Scientist: The target is a bacterial 6,7-dimethyl-8-ribityllumazine synthase, and the binder is a 65-residue minibinder.

Target sequence: MPKFIEGNLDAKGLTFGIVVSRFNSFICERLLEGAIDALVRHGANETDITVARIPGAFEIPLAAKTMAASQKFDAVICLGAVIRGSTPHFEYVSSEVSKGVASVSLESGLPIAFGVLTTDTIEQAVERAGTKAGNKGFEAAVTAIETVNVIKAMK

Starting binder: SNPFEGLSGEEREALQIEKDRRYYQDALRYYTRELIEAIRRGDSEQRVQQLREAVKVAIRGLERL

Predicted complex (target, then binder):
Amino acid sequence: MPKFIEGNLDAKGLTFGIVVSRFNSFICERLLEGAIDALVRHGANETDITVARIPGAFEIPLAAKTMAASQKFDAVICLGAVIRGSTPHFEYVSSEVSKGVASVSLESGLPIAFGVLTTDTIEQAVERAGTKAGNKGFEAAVTAIETVNVIKAMK
Amino acid sequence: SNPFEGLSGEEREALQIEKDRRYYQDALRYYTRELIEAIRRGDSEQRVQQLREAVKVAIRGLERL
């Protein structure tokens, strides 16, 4: 029978950095509310949560790297909204943000949860930021908690 | 049978509908304000159209409830 290593959802005593984009700020502020709610609901102290607001999703990887390099956090949560529009840059922004965040996480060894909405329509993004269809920020925070705990259990 | 399960389920659904109503009402207020400001500033037609679509999304969300 194999041994299973699992991470619980207890955030007690953990510290979190949150990077949130100001672009599409209605959506992004709802993502932030969901992330904080998830952390607190799972036992985090509000005073152990640090939020950095940045201009847009493109700036997320640098901000995440800055938080990781500070060594102040058990995990980082990245929040943003990249919505396909009439501009030709959607594919570049969505790809560069996801690749950049993944690179920072591997380089630093720090759990970094990706709560950046990448959608074809604004309706899809609005629905994923706080309706009964869910909140991507909440989901990313839960992923951060579990990932911290499973990696700790692996060591 | 547990009589509280039926009442709890109905109460949860009603609470979720009210949360969704407030969410779309907040979106409608926010995007309508942004649209008016964008028009007054003379923002690009592309920006104005994105905000018109966002207003429509909020209205459609309210209509589905």

What does the site look like?

Colleague: It includes the target's helical residues Phe26, Arg30, Ile122, Glu123 and Val126, and loops around Ser86 and Thr131. Every structure and outcome here is a computed prediction, with no laboratory measurement behind it.

Scientist: The first step is D20E with A54L. In the binder's first helix, Asp20 rests on target Thr131 and hydrogen-bonds to the Lys132 backbone. In the second, Ala54 grazes target Ile122. Is this an upgrade?

Colleague: No, it's a large predicted downgrade, with no reliable bound structure. Leucine may crowd Ile122, but either substitution could be responsible.

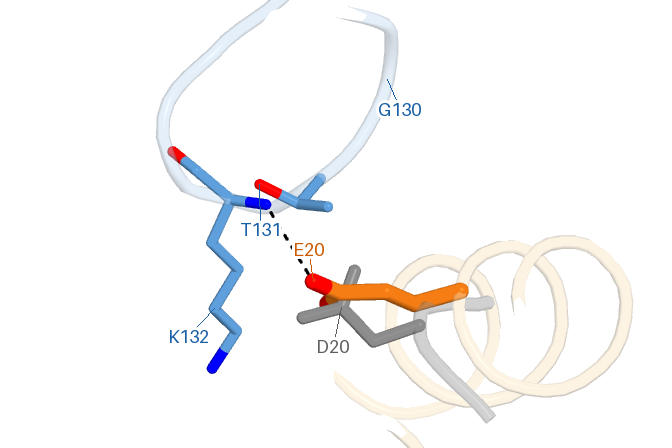
D20E beside target Thr131 and Lys132, with the old side chain gray, the new one orange and target residues blue. Here and below, any dashes link polar atoms that lie close in one sampled model; the discussion ignores those that don't recur across predictions.

Scientist: Next, D20E comes with Q50F. Gln50, in the second helix, just brushes target Gly85 and Ser86. Would dropping this variant mean missing a better binder?

Colleague: Yes, keep it; predicted binding is far better, making it the running best. Phe50 lies against target Ile83, Ser86 and Ile122, while Glu20 keeps Thr131 but lacks the backbone bond. Covering that greasy patch with a ring plausibly drives the gain. Glu20 is tolerated here, which casts suspicion on Leu54 earlier.

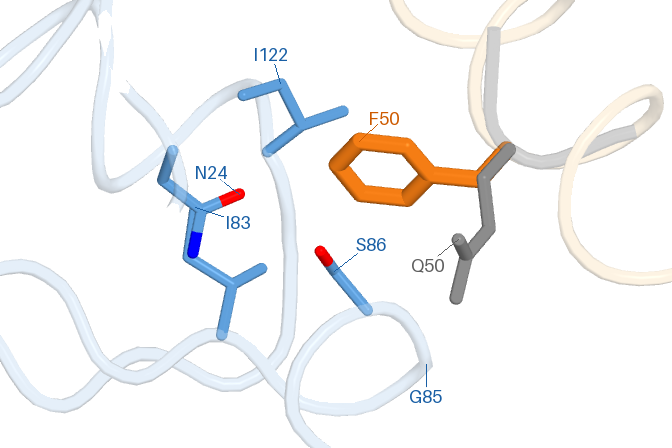
Q50F with target Ile83, Ser86 and Ile122.

Scientist: Now Y23F with A27M, both in the first helix. Tyr23 touches target Phe26, Arg30, Val126 and Ala129 through Thr131, with hydrogen bonds to the Val126 and Ala129 backbones. Ala27 touches Phe26. Better, worse or tie?

Colleague: Better, by prediction, and it becomes the running best. Phe23 gives up those bonds and Ala129, while Met27 reaches both Phe26 and Val126. Extra nonpolar packing may outweigh the lost bonds, though neither substitution is isolated.

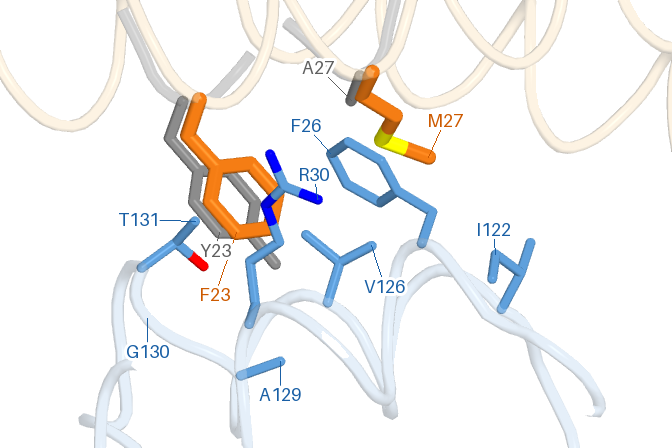
Y23F and A27M with target Phe26, Arg30 and Val126.

Scientist: What happens with F23H and R60K? Phe23 touches target Phe26, Arg30, Val126, Gly130 and Thr131, and Arg60 in the second helix forms a salt bridge with target Glu123.

Colleague: Predicted binding goes down. His23 loses Val126 and Gly130. Lys60 keeps its bridge, but the binder's Arg64 loses its own to Glu123. Histidine may be too polar for this spot.

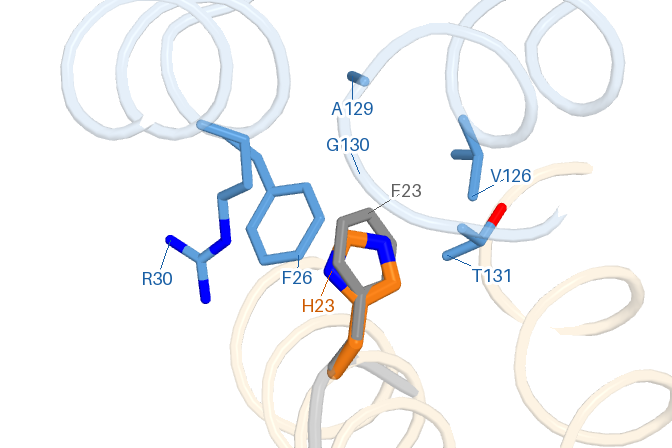
F23H with target Phe26, Val126 and Gly130.

Scientist: The binder's Tyr30 hydrogen-bonds to target Ser25 and leans on Phe26, while its Val48 has no stable target contact. Is Y30H with V48I likely to be harmful?

Colleague: No, it's predicted neutral, so the running best stays. His30 keeps Phe26 without the Ser25 bond, suggesting that bond is dispensable. Ile48 likewise makes no lasting contact.

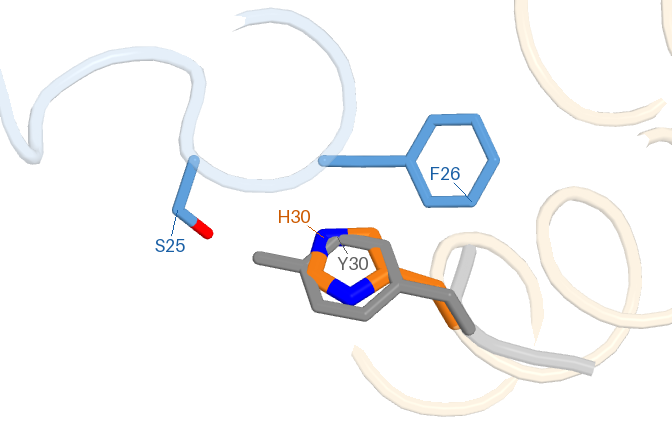
Y30H with target Ser25 and Phe26.

Scientist: Met27 covers target Phe26 and Val126, and Ala54 now sits against Ile122. Would switching to M27G with A54I improve our hit?

Colleague: No, it's a large predicted setback, without a trustworthy pose. Glycine removes packing and can loosen a helix, while isoleucine may be too bulky at 54, as leucine might be. Either could explain it.

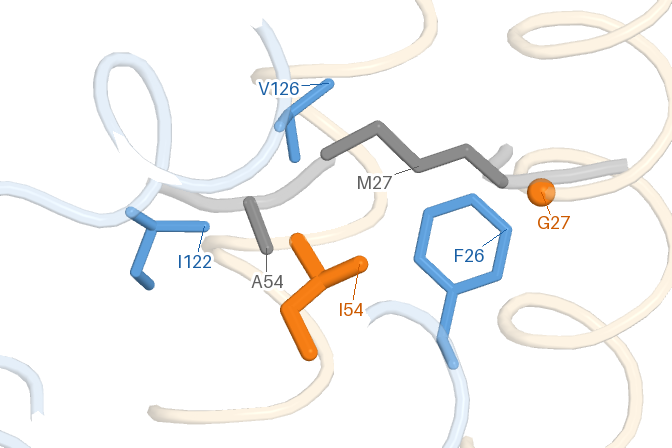
M27G and A54I with target Phe26, Ile122 and Val126.

Scientist: Is S1T with E53D an upgrade? Ser1, at the binder's tip, has no settled contact, and Glu53 in the second helix skims target Ile122.

Colleague: No, the prediction is a sideways move, and neither is kept. Thr1 grazes target Arg41 and Asp53 still skims Ile122, so both look peripheral. The binder's Arg64 loses its Glu123 bridge at no evident cost.

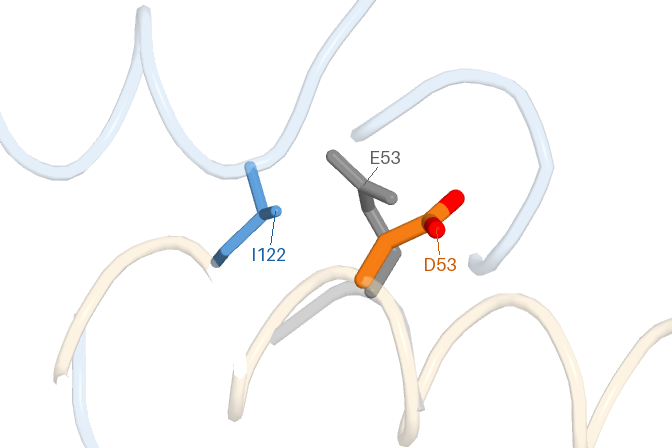
E53D with target Ile122.

Scientist: Then E53D joins F23H, replacing the ring between target Phe26 and Val126. Would I miss a better binder by dropping it?

Colleague: No, drop it; predicted binding declines steeply. His23 again loses Val126 and Gly130, Asp53 drifts off the target, and the binder's Asp26 leaves target Phe26. Since E53D appears in a neutral pair and histidine in two losing ones, His23 is the likelier cause.

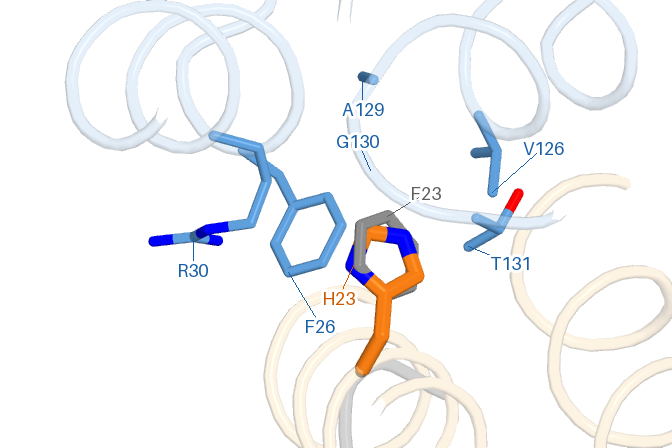
F23H with target Phe26, Arg30 and Val126.

Scientist: How would you tag E20Y with Y30D? Glu20 touches target Thr131, and Tyr30 has its Ser25 bond and Phe26 contact.

Colleague: A predicted tie, leaving the running best unchanged. Tyr20 keeps Thr131 and Asp30 keeps Phe26, although the Ser25 bond goes, as do contacts from the binder's Tyr24 and Asp26. Both positions seem permissive, unless the effects cancel.

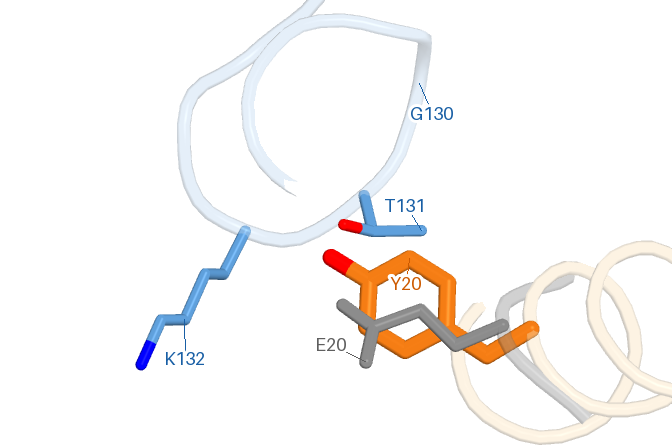
E20Y with target Thr131 and Lys132.

Scientist: What happens with N2Y and M27K? Asn2, in the opening loop, has no regular partner, while Met27 lies on target Phe26 and Val126.

Colleague: Predicted binding falls sharply, and no convincing pose emerges. Placing lysine's charge against two hydrophobic side chains is the likelier problem, though Tyr2 isn't cleared.

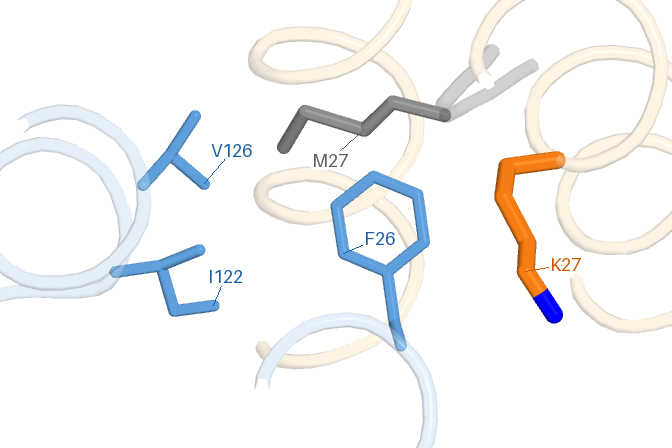
M27K with target Phe26 and Val126.

Scientist: Is F23L with Y31R likely to be harmful? Phe23 and the first helix's Tyr31 both contact target Phe26.

Colleague: Yes, it's predicted to be very harmful, and the bound structure is uncertain. Two rings leave Phe26 at once and a charge arrives beside it, so we can't apportion blame.

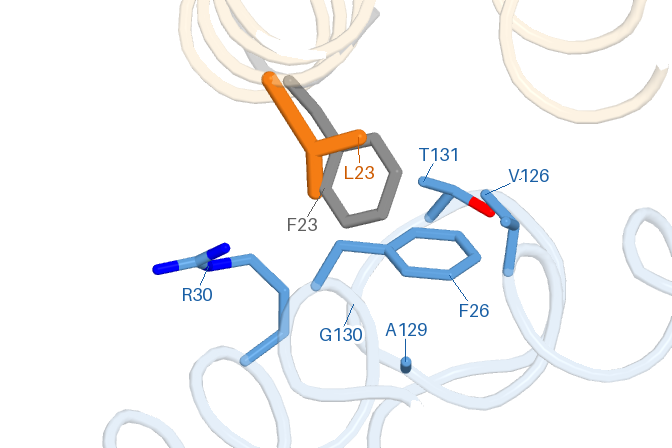
F23L with target Phe26, Arg30 and Val126.

Scientist: The binder's Tyr24 touches target Val126 and Thr131, and Phe50 covers Ile83, Ser86 and Ile122. Would Y24M with F50P be an improvement?

Colleague: No, a major setback is predicted. Neither new residue holds onto the target, and the binder's Gln46 loses its hydrogen bond to the target's Gly85 backbone. Proline probably disturbs the helix besides removing the ring.

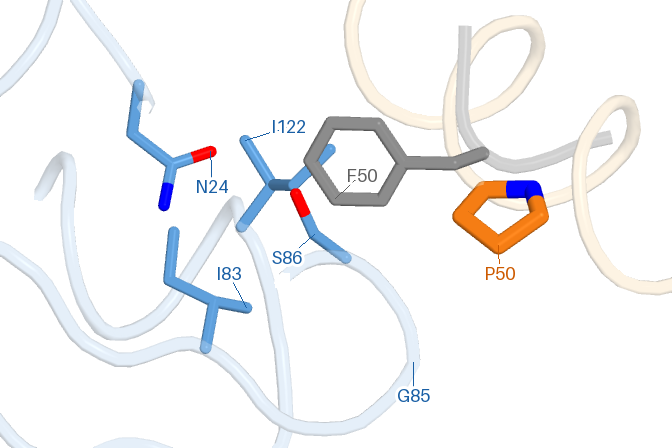
F50P with target Ile83, Ser86 and Ile122.

Scientist: F23W with F50L changes the rings facing target Phe26 and Ile122, respectively. Is that an upgrade?

Colleague: No, it's a steep predicted downgrade. Trp23 keeps the old contacts and adds Ala129, Leu50 loses Ile83, and the binder's Arg64 loses its Glu123 bridge. Tryptophan may be oversized or leucine too small; the contacts alone don't explain so large a drop.

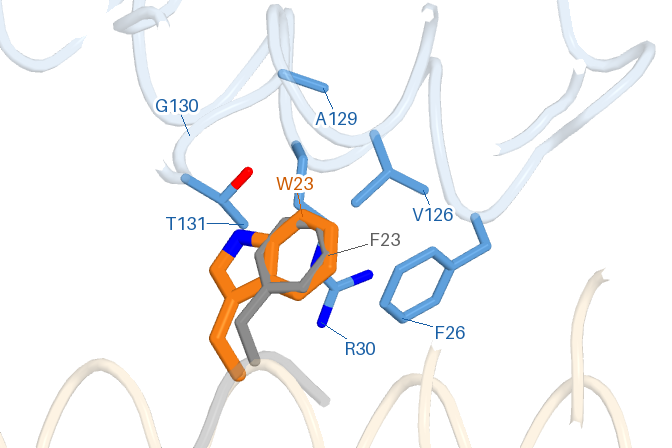
F23W with target Phe26, Val126 and Ala129.

Scientist: Next is F23I with Y31F. Phe23 spans target Phe26 to Val126, and Tyr31 touches Phe26. Would dropping it mean missing a better binder?

Colleague: Yes, keep it; predicted binding improves, and it becomes the running best. Ile23 holds Phe26, Arg30, Gly130 and Thr131 but not Val126, and Phe31 stays on Phe26. The binder's Tyr24 gains a hydrogen bond to target Thr131 and its Pro3 reaches Arg41, though Phe50 loses Ile83 and Glu53 nears the like-charged Glu123.

The binder may settle differently, with neither substitution earning sole credit. Position 23 apparently needs no ring, and losing Val126 can't by itself explain histidine's results.

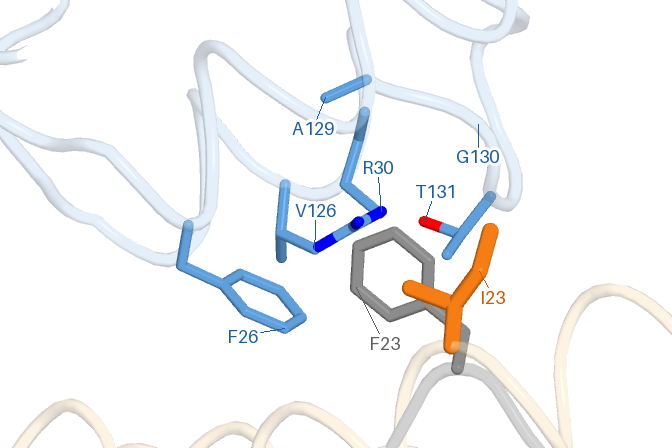
F23I with target Phe26, Arg30 and Thr131.

Scientist: Better, worse or tie for M27A with F50E? Met27 touches target Phe26 and Val126, and Phe50 touches Ser86 and Ile122.

Colleague: Far worse, as modelled. Ala27 reaches only Phe26, and Glu50 merely brushes Gly85. Shrinking one hydrophobic side chain and charging the other probably weakens both patches.

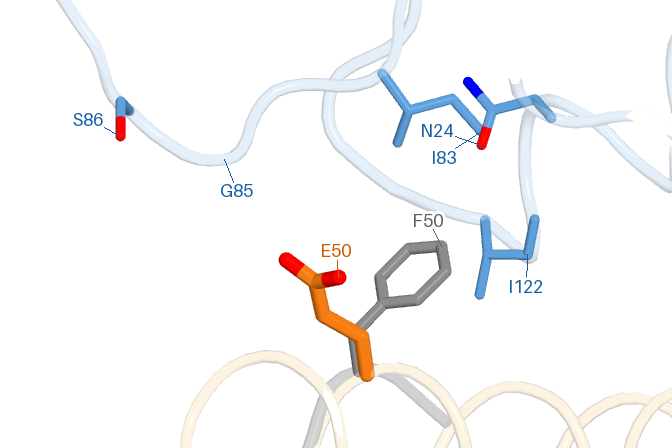
F50E with target Gly85, Ser86 and Ile122.

Scientist: What happens with Q16S and V57H? Gln16 in the first helix grazes target Gly130 and Thr131, and Val57 in the second rests on Glu123.

Colleague: Predicted binding drops a long way. Ser16 loses touch, while His57 contacts Glu123 and Val126. The binder's Tyr24 loses Val126, and Arg64 trades its Glu123 bridge for contact with target Lys132. The bulkier histidine may displace its neighbours.

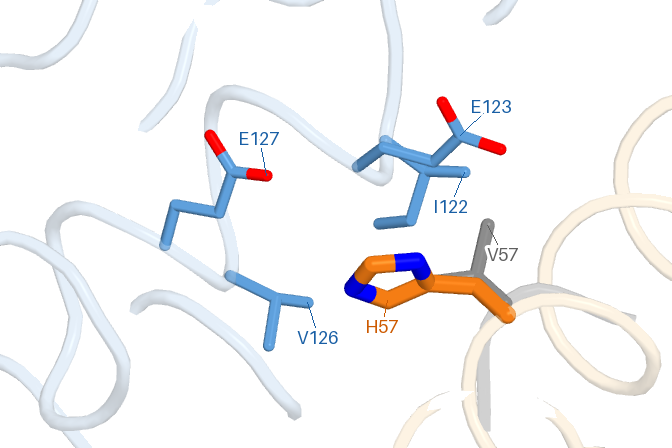
V57H with target Glu123 and Val126.

Scientist: Which design comes out best overall?

Colleague: The one carrying D20E, Y23I, A27M, Y31F and Q50F. It has a confidently modelled interface and is predicted to bind far better than the start.

Final binder: SNPFEGLSGEEREALQIEKERRIYQDMLRYFTRELIEAIRRGDSEQRVQFLREAVKVAIRGLERL

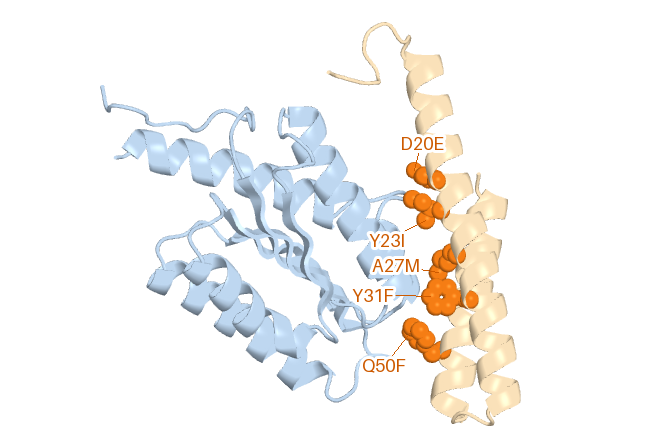
The final complex, with the target pale blue, the binder pale orange and side chains that differ from the start as orange spheres.

Scientist: So what does this target want from a binder?

Colleague: The predictions favor nonpolar side chains around target Phe26 and Val126: isoleucine or phenylalanine at binder position 23, methionine at 27 and a ring at 31. They also favor phenylalanine at 50, against target Ser86 and Ile122. The best design keeps Tyr24 on target Thr131, small residues at 54 and 57, and Arg60 and Arg64 paired with target Glu123. Binder positions 20 and 30 look more forgiving.

Because the substitutions come in pairs, the warnings are inferences. The predictions argue against histidine at 23, charge at 27, 31 or 50, glycine or proline at helical contact positions, and extra bulk at 54 or 57.